A binder for this site on a CopG-family ribbon-helix-helix protein from Shimia has to accommodate a mixed surface. One helix is crowded with carboxylates, the following loop places an arginine beside a leucine, and another helix presents aromatic and aliphatic side chains. The structures and binding effects described here are computed predictions, not measurements.

Target: MPPRRTDKKATRIHVMLDEDELVEVDEYFHDARLKNRSEAIRTLLKYGLEVHRSRRPMGKEKPEPM

Starting antibody Fv: VH: QVQLQQSGPELVKPGASVKISCKASGYNVIGLGSNWVKQRPGQGLEWIGRIFTAIDTINYSEKFKGKATLTADKSSSTAYMHLSSLTSVDSAVYFCARKFLDVATFKSREYWGQGTSVTVSS VL: DILLTQSPAILSVSPGERVSLSCRASQSVSTYLHWYQQRTNGSPRPLIKYASTLASGIPSRFSGSGSGTDFTLNINSVESEDIADYFCQQTSSLPLTFGAGTKLELK

Structure prediction before any mutation:
């Protein structure tokens, strides 16, 4: 077995997704040809956090700081 | 809601290049990919390629490799397609089709730009 | 490349009629088959995604069915605004491909 990465820890979490949420995840997973569902979830989470932190509408100036 | 605005019509000579833009405006959305499609007058639709900026992935139809180059600018929410070495067969309407996830409703939706006419004439 | 064959090429109908448009794939595309409407001088408009899911803002008179290689778009009571070209598209395999379309006309 390949060695574990020693500079990162992975923690398993359990989340319940409703049917509509899972459909959207799986559509992205397939469309983007990602390796697995977990990669799709992590990509969407990263993007969602980026949108939240910037709070910037597309094609508009950055939102004011909180 | 998202609105897509493509750049205006292009009338150019053979051998020239054009860069078509597709700007998205909207709030609280995540981009899920941008596709480009060619339509010649009275003909069907041809897929040119797509760009997924979130994962730095670009796919081209083999027919359009070397002809089209896809890029995007995340800060302005604009996707671009550069067409090089234009000839008469490149005269067409070019559409962008972009998918976004609405953060508030967690529903994705596909939007199409109005199309950009490119005419290559001698 | 996956070939999508649409039939009929042209369909003439009266208002209120039920119509069915066919799309057949040269190999299985599972449920990764989508339908678009394009009116004269317009952009393609998503109608049905993933064979049977109604796209946002599309009237319930439109429906889709099928999986694998045989797919159908239904309009259960044609209205005058439905005059358009209808295209199927597959997203199962790259390159993404479209059918040649069905032109819907009113008599």
């Amino acid at each position: 077995m390949p060695p574990r990465r020693t500079d990162k820890k992975a923690t398993r979490i359990h989340v319940m997704l409703d049917e509509d949420e899972l459909v959207e995840v799986d559509e992205y997973f397939h469309d983007a040809r990602l390796k697995n569902r977990s990669e799709a979830i992590r990509t969407l989470l990263k993007y969602g956090l980026e949108v939240h932190r910037s709070r910037r509408p597309m094609g508009k100036e950055k939102p004011e700081p909180m | 809601q998202v609105q897509l605005q493509q750049s205006g019509p292009e009338l150019v000579k053979p051998g020239a290049s054009v860069k078509i833009s597709c700007k998205a405006s909207g709030y609280n959305v995540i981009g899920l990919g941008s596709n480009w499609v060619k339509q010649r007058p009275g003909q069907g639709l041809e897929w040119i390629g797509r760009i997924f900026t979130a994962i730095d992935t670009i796919n081209y139809s083999e027919k359009f490799k070397g002809k089209a180059t896809l890029t995007a600018d995340k800060s302005s929410s604009t996707a671009y397609m550069h067409l090089s070495s234009l000839t008469s067969v490149d005269s067409a309407v070019y559409f962008c089709a972009r998918k976004f996830l609405d953060v508030a409703t967690f529903k994705s939706r596909e939007y199409w730009g109005q199309g950009t006419s490119v005419t290559v004439s001698s | 490349d996956i070939l999508l064959t649409q039939s009929p090429a042209i369909l003439s109908v009266s208002p209120g009629e039920r119509v069915s448009l066919s799309c057949r794939a040269s190999q299985s595309v599972s449920t990764y088959l989508h339908w678009y409407q394009q009116r004269t001088n317009g952009s393609p408009r998503p109608l049905i995604k993933y064979a049977s899911t109604l796209a946002s803002g599309i009237p319930s008179r439109f429906s889709g069915s099928g999986s694998g290689t045989d797919f159908t778009l239904n309009i259960n009571s044609v209205e005058s605004e439905d005059i358009a070209d209808y295209f199927c598209q597959q997203t199962s395999s790259l390159p993404l491909t479209f059918g040649a379309g069905t032109k819907l006309e009113l008599k």

Binder residues carry H: (heavy chain) or L: (light chain) and are numbered sequentially along each chain; unprefixed residues belong to the target. Each step mutates the parent, the best design so far.

## Step 1: H:p.Gly31Ala

H:Gly31, in CDR-H1, only grazes Tyr47. With alanine here, the binder is predicted to grip the target about the same, and the parent stays. The pose shifts, but the added methyl remains at the margin of Tyr47.

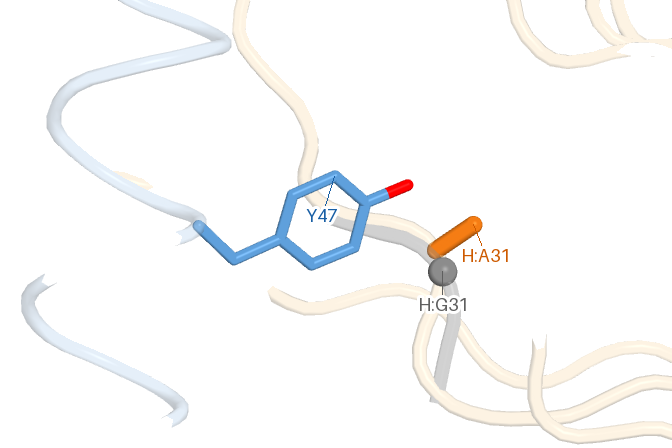
H:p.Gly31Ala beside Tyr47, with the old side chain gray, the new one orange and target residues blue. The close-ups each come from a single predicted structure, whose polar contacts are dashed; the text follows the consensus of the predictions, so the two can differ.

## Step 2: H:p.Gly31Asp

When the same glycine near Tyr47 becomes aspartate, predicted binding gets better, and the mutation is carried forward. H:Asp31 still scarcely reaches Tyr47, and H:Phe52 loses its packing against the target's Asp31, so the contacts do not explain the gain.

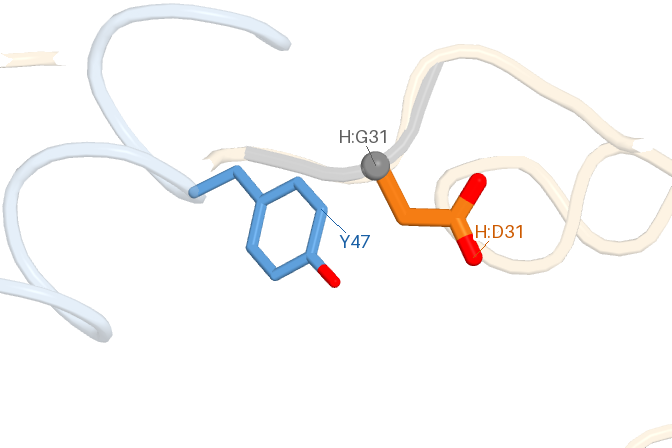
H:p.Gly31Asp beside Tyr47.

## Step 3: H:p.Ser108Thr

H:Ser108, in CDR-H3, hydrogen-bonds to Glu24 through both backbone and side chain. With threonine, the binder likely ranks below the parent. These bonds survive, but H:Leu101 loses its packing on Glu24 and L:Tyr50 its bond to Asp31, while H:Arg50 and H:Phe52 gain contacts there. The extra methyl may disturb the loop's seating.

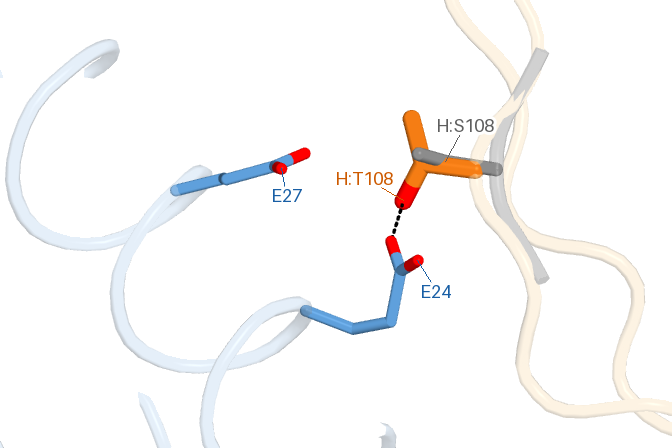
H:p.Ser108Thr with Glu24 and Glu27.

## Step 4: L:p.Tyr50Leu

L:Tyr50, in CDR-L2, lies against Glu27 and hydrogen-bonds to Asp31. In the modelled complex, the leucine variant is predicted to bind as favorably as the parent and is not retained. Leucine keeps the packing without the hydrogen bond. New salt bridges, from H:Arg50 to Asp31 and L:Lys49 to Glu24, may compensate.

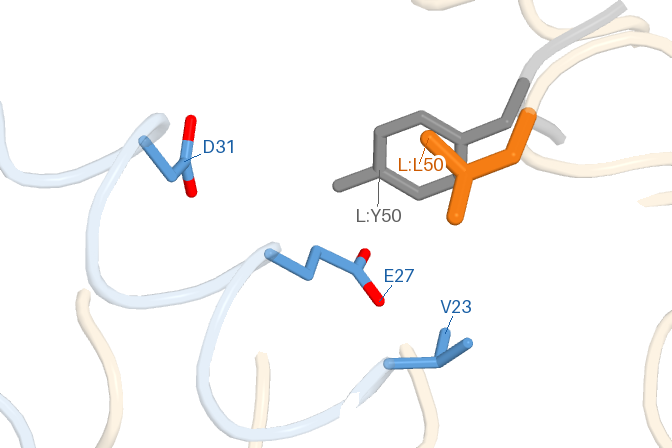
L:p.Tyr50Leu with Val23, Glu27 and Asp31.

## Step 5: L:p.Tyr50Arg

Arginine next replaces this tyrosine beside Glu27 and Asp31. The predicted grip is about the same, leaving the parent in place. L:Arg50 packs against Glu27 and forms a salt bridge with it, which may merely offset the lost bond to Asp31.

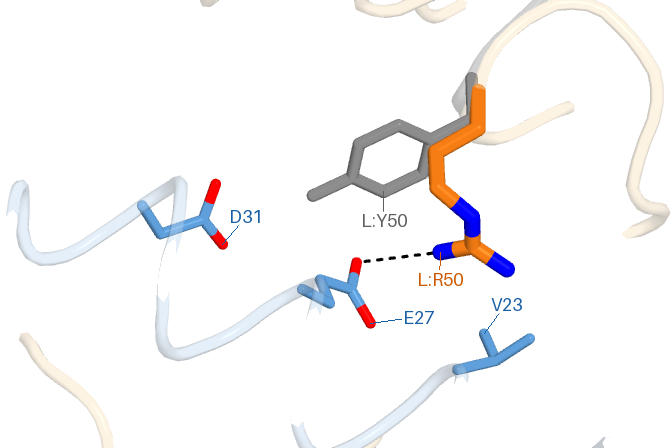
L:p.Tyr50Arg with Val23, Glu27 and Asp31.

## Step 6: H:p.Leu101Glu and H:p.Phe106Pro

In CDR-H3, H:Leu101 rests on Glu24, and H:Phe106 covers Glu21, Glu24 and Val25. With both mutations, predicted binding gets far worse. No reliable pose emerges. Glutamate could be repelled by the acidic helix, and proline removes the aromatic ring while constraining the backbone, but their effects cannot be separated.

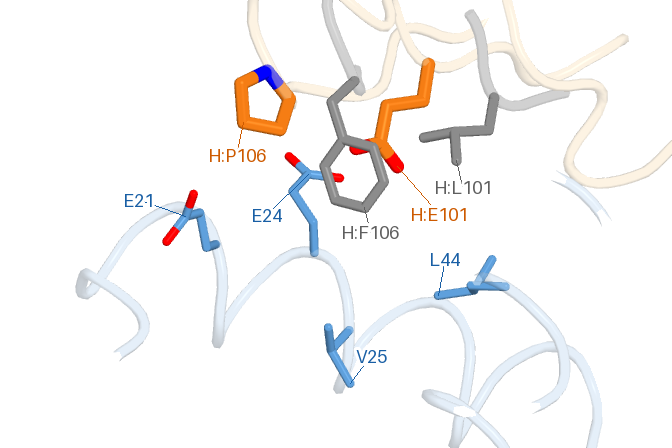
H:p.Leu101Glu and H:p.Phe106Pro with Glu21, Glu24, Val25 and Leu44.

## Step 7: H:p.Ser108Asp and L:p.Leu94Tyr

H:Ser108 bonds to Glu24, while L:Leu94, in CDR-L3, brushes Arg33. The double mutant likely ranks far below the parent as a binder. Its placement is too uncertain to assign contacts. A carboxylate facing Glu24 is a plausible liability, although the bulkier tyrosine may contribute.

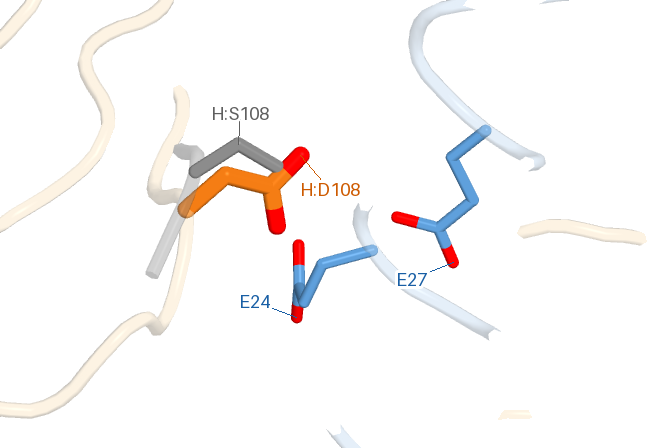
H:p.Ser108Asp with Glu24 and Glu27.

## Step 8: H:p.Ile30Val and L:p.Tyr50Phe

H:Ile30, in CDR-H1, packs against Tyr47 and Gly48; L:Tyr50 contacts Glu27 and Asp31. In simulations, this variant is predicted to bind less favorably than the parent. Valine trades Gly48 for Val51, phenylalanine cannot hydrogen-bond to Asp31, and L:Ser92 releases Arg33. Since leucine and arginine at L:50 forgo the Asp31 bond without penalty, the shorter valine is a reasonable but unproven suspect.

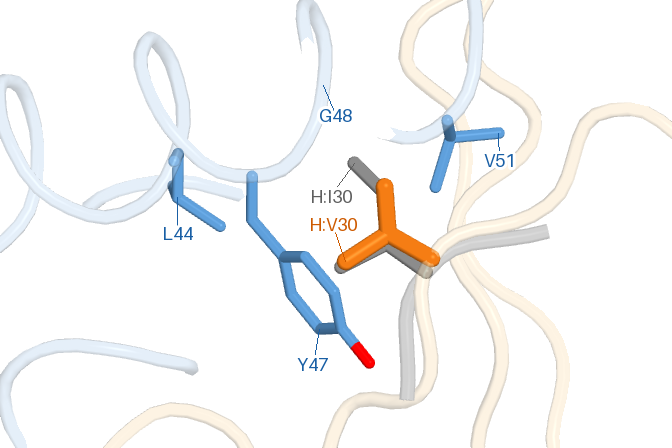
H:p.Ile30Val with Leu44, Tyr47, Gly48 and Val51.

## Step 9: H:p.Ile30Tyr

Here the isoleucine on Tyr47 and Gly48 is enlarged to tyrosine. The binder is predicted to grip the target less well. Tyrosine keeps both contacts, reaches Val51 and hydrogen-bonds to the Gly48 backbone, yet H:Phe106 leaves Val25 and L:Tyr50 loses its bond to Asp31. Accommodating the ring may cost fit elsewhere.

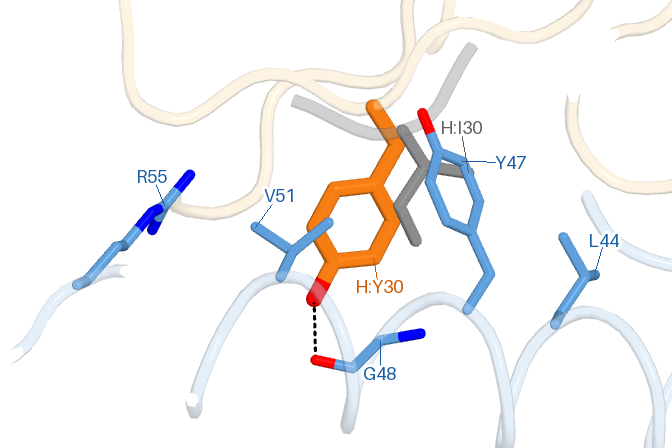
H:p.Ile30Tyr with Tyr47, Gly48, Val51 and neighboring residues.

## Step 10: H:p.Phe106His and L:p.Ser92Trp

H:Phe106 spans Glu21, Glu24 and Val25, and L:Ser92, in CDR-L3, makes a backbone hydrogen bond with Arg33. With this pair, computed binding gets worse. Tryptophan preserves that bond and adds packing on His30, whereas histidine packs and hydrogen-bonds only at Glu21. Reduced coverage of the helix may be responsible, though neither mutation is tested alone.

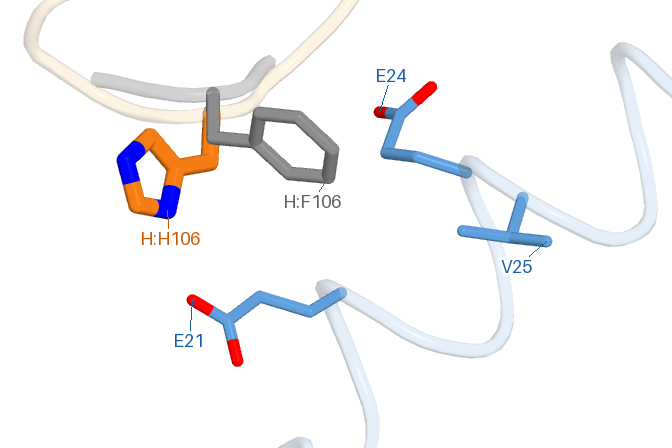
H:p.Phe106His with Glu21, Glu24 and Val25.

## Step 11: H:p.Phe106Leu and L:p.Tyr32Leu

Leucines replace H:Phe106 on the acidic helix and L:Tyr32, which lies against His30 from CDR-L1. The resulting binder likely ranks far below the parent. L:Leu32 still packs on His30, but H:Leu106 only skims Glu21 and Glu24, and L:Tyr50 loses its bond to Asp31. Either ring may supply a broad surface that leucine cannot reproduce.

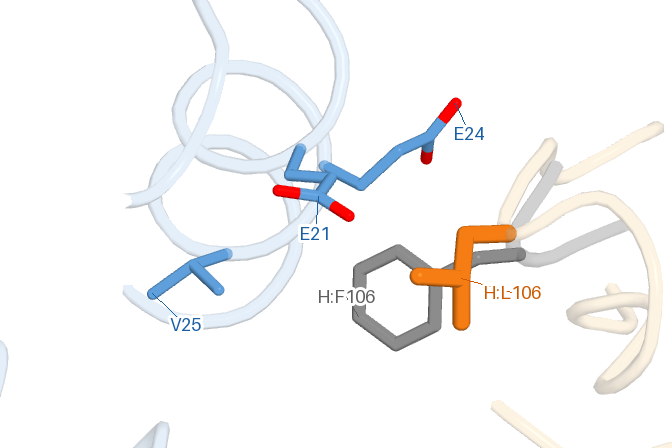
H:p.Phe106Leu with Glu21, Glu24 and Val25.

## Step 12: H:p.Ile55Val

H:Ile55, in CDR-H2, meets Leu34 in the target's loop. In simulations, the valine variant is expected to bind as favorably as the parent, which is kept. Valine maintains the contact, suggesting that the extra carbon of isoleucine contributes little.

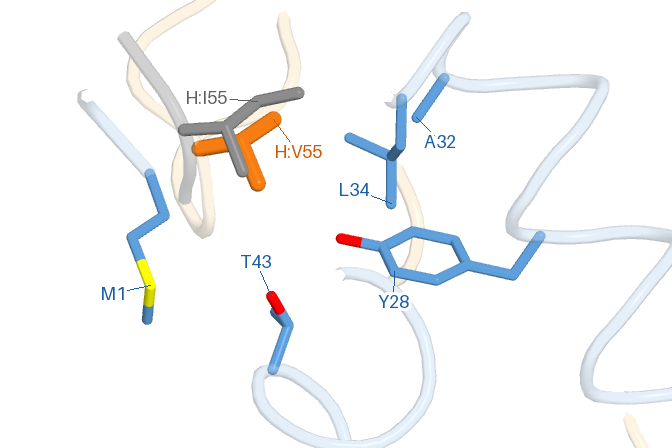
H:p.Ile55Val with Leu34 and nearby Tyr28, Ala32 and Thr43.

## Step 13: H:p.Leu101Ile

This mutation moves the branch point of the side chain resting on Glu24. The predicted grip is worse. Isoleucine also packs on Glu24, so the contacts offer no explanation; branching nearer the backbone may suit CDR-H3 poorly.

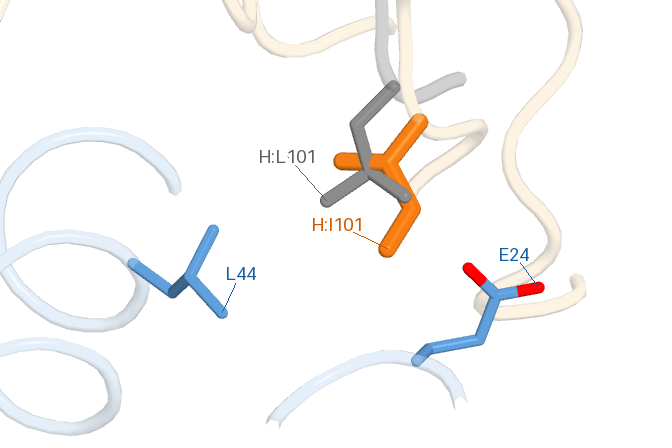
H:p.Leu101Ile with Glu24 and Leu44.

## Step 14: H:p.Ala54Gly

H:Ala54, in CDR-H2, packs against Tyr47. With glycine, predicted binding gets better, and this variant becomes the parent. Contact with Tyr47 fades and H:Ile55 leaves Leu34, while H:Phe52 regains the target's Asp31. That contact also returns in poorer variants, so relief of crowding or backbone strain is perhaps the better explanation.

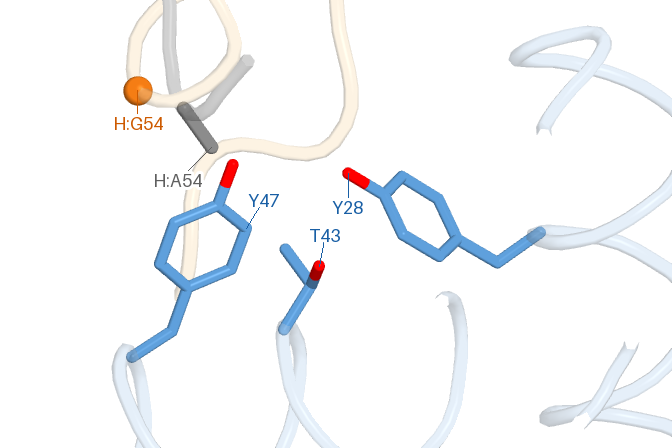
H:p.Ala54Gly with Tyr28, Thr43 and Tyr47.

## Step 15: H:p.Arg50His and L:p.Tyr50Ile

H:Arg50, in CDR-H2, hydrogen-bonds to the backbone of Asp31 but sits near the like-charged Arg33; L:Tyr50 contacts Glu27 and Asp31. This binder likely ranks above the parent, and both mutations are carried forward. H:His50 and L:Ile50 only graze Asp31 and Glu27, respectively. However, L:Leu94 now packs on Arg33, L:Thr91 gains a backbone bond with His30, and H:Ile55 returns to Leu34. Reduced repulsion may let the target's loop settle, although the credit belongs to the pair.

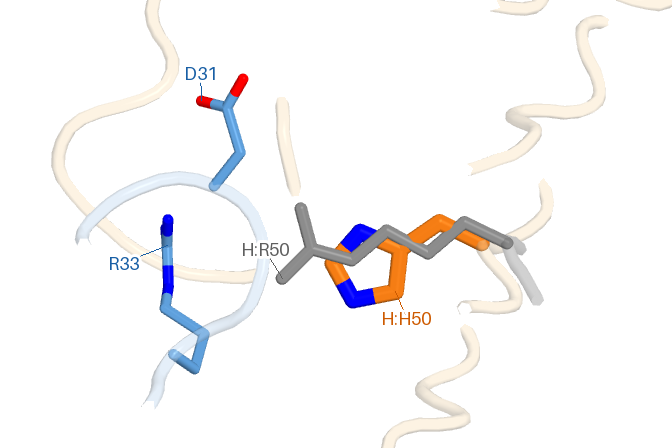
H:p.Arg50His with Asp31 and Arg33.

## Step 16: H:p.Leu101Gln and L:p.Tyr32Gln

In this parent, H:Leu101 lightly touches Glu24 and L:Tyr32 packs on His30. In the modelled complex, the double glutamine variant is predicted to bind less favorably and is set aside. L:Gln32 retains the His30 contact and H:Gln101 skims Glu24 and Leu44, but backbone bonds from H:Thr53 to Tyr47 and L:Thr91 to His30 disappear. The flexible amides may support the neighboring loops less well.

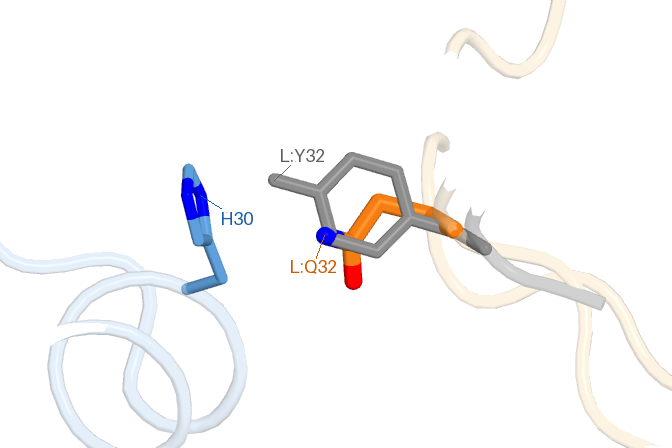
L:p.Tyr32Gln with His30.

## The resulting design

The best design overall comes from step 15 and carries H:p.Gly31Asp, H:p.Arg50His, H:p.Ala54Gly and L:p.Tyr50Ile. It is predicted to bind far better than the starting antibody, with a confidently modelled interface.

Final sequence: VH: QVQLQQSGPELVKPGASVKISCKASGYNVIDLGSNWVKQRPGQGLEWIGHIFTGIDTINYSEKFKGKATLTADKSSSTAYMHLSSLTSVDSAVYFCARKFLDVATFKSREYWGQGTSVTVSS VL: DILLTQSPAILSVSPGERVSLSCRASQSVSTYLHWYQQRTNGSPRPLIKIASTLASGIPSRFSGSGSGTDFTLNINSVESEDIADYFCQQTSSLPLTFGAGTKLELK

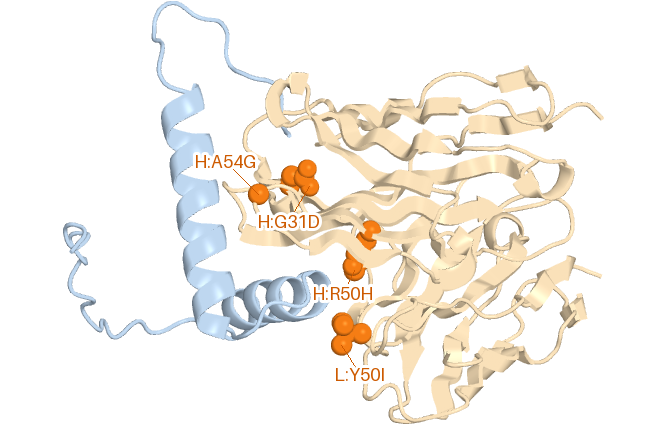
The final complex, with the target pale blue, the binder pale orange and side chains differing from the start as orange spheres.

Along the acidic helix, the predictions favor positive charges and hydrogen-bond donors: H:Lys107 meets Asp20, H:Lys99 meets Glu27 and Asp31, L:Lys49 meets Glu27, and the small H:Ser108 bonds to Glu24. They also favor keeping leucine at H:101 and aromatic rings at H:106 and L:32, although the evidence for the rings comes only from paired mutations.

Around Tyr47, the models prefer a medium aliphatic side chain at H:30, aspartate at H:31 and glycine at H:54. Near the target's loop, they retain H:Phe52 against Asp31 and Ala32, backbone bonds from CDR-L3 to Arg33, and a branched hydrophobic residue at H:55 against Leu34. L:50 tolerates varied chemistry.

The predictions argue against extra bulk at H:30 and branching near the backbone at H:101 or H:108. More tentatively, they discourage carboxylates facing Glu24 and a positive charge beside Arg33.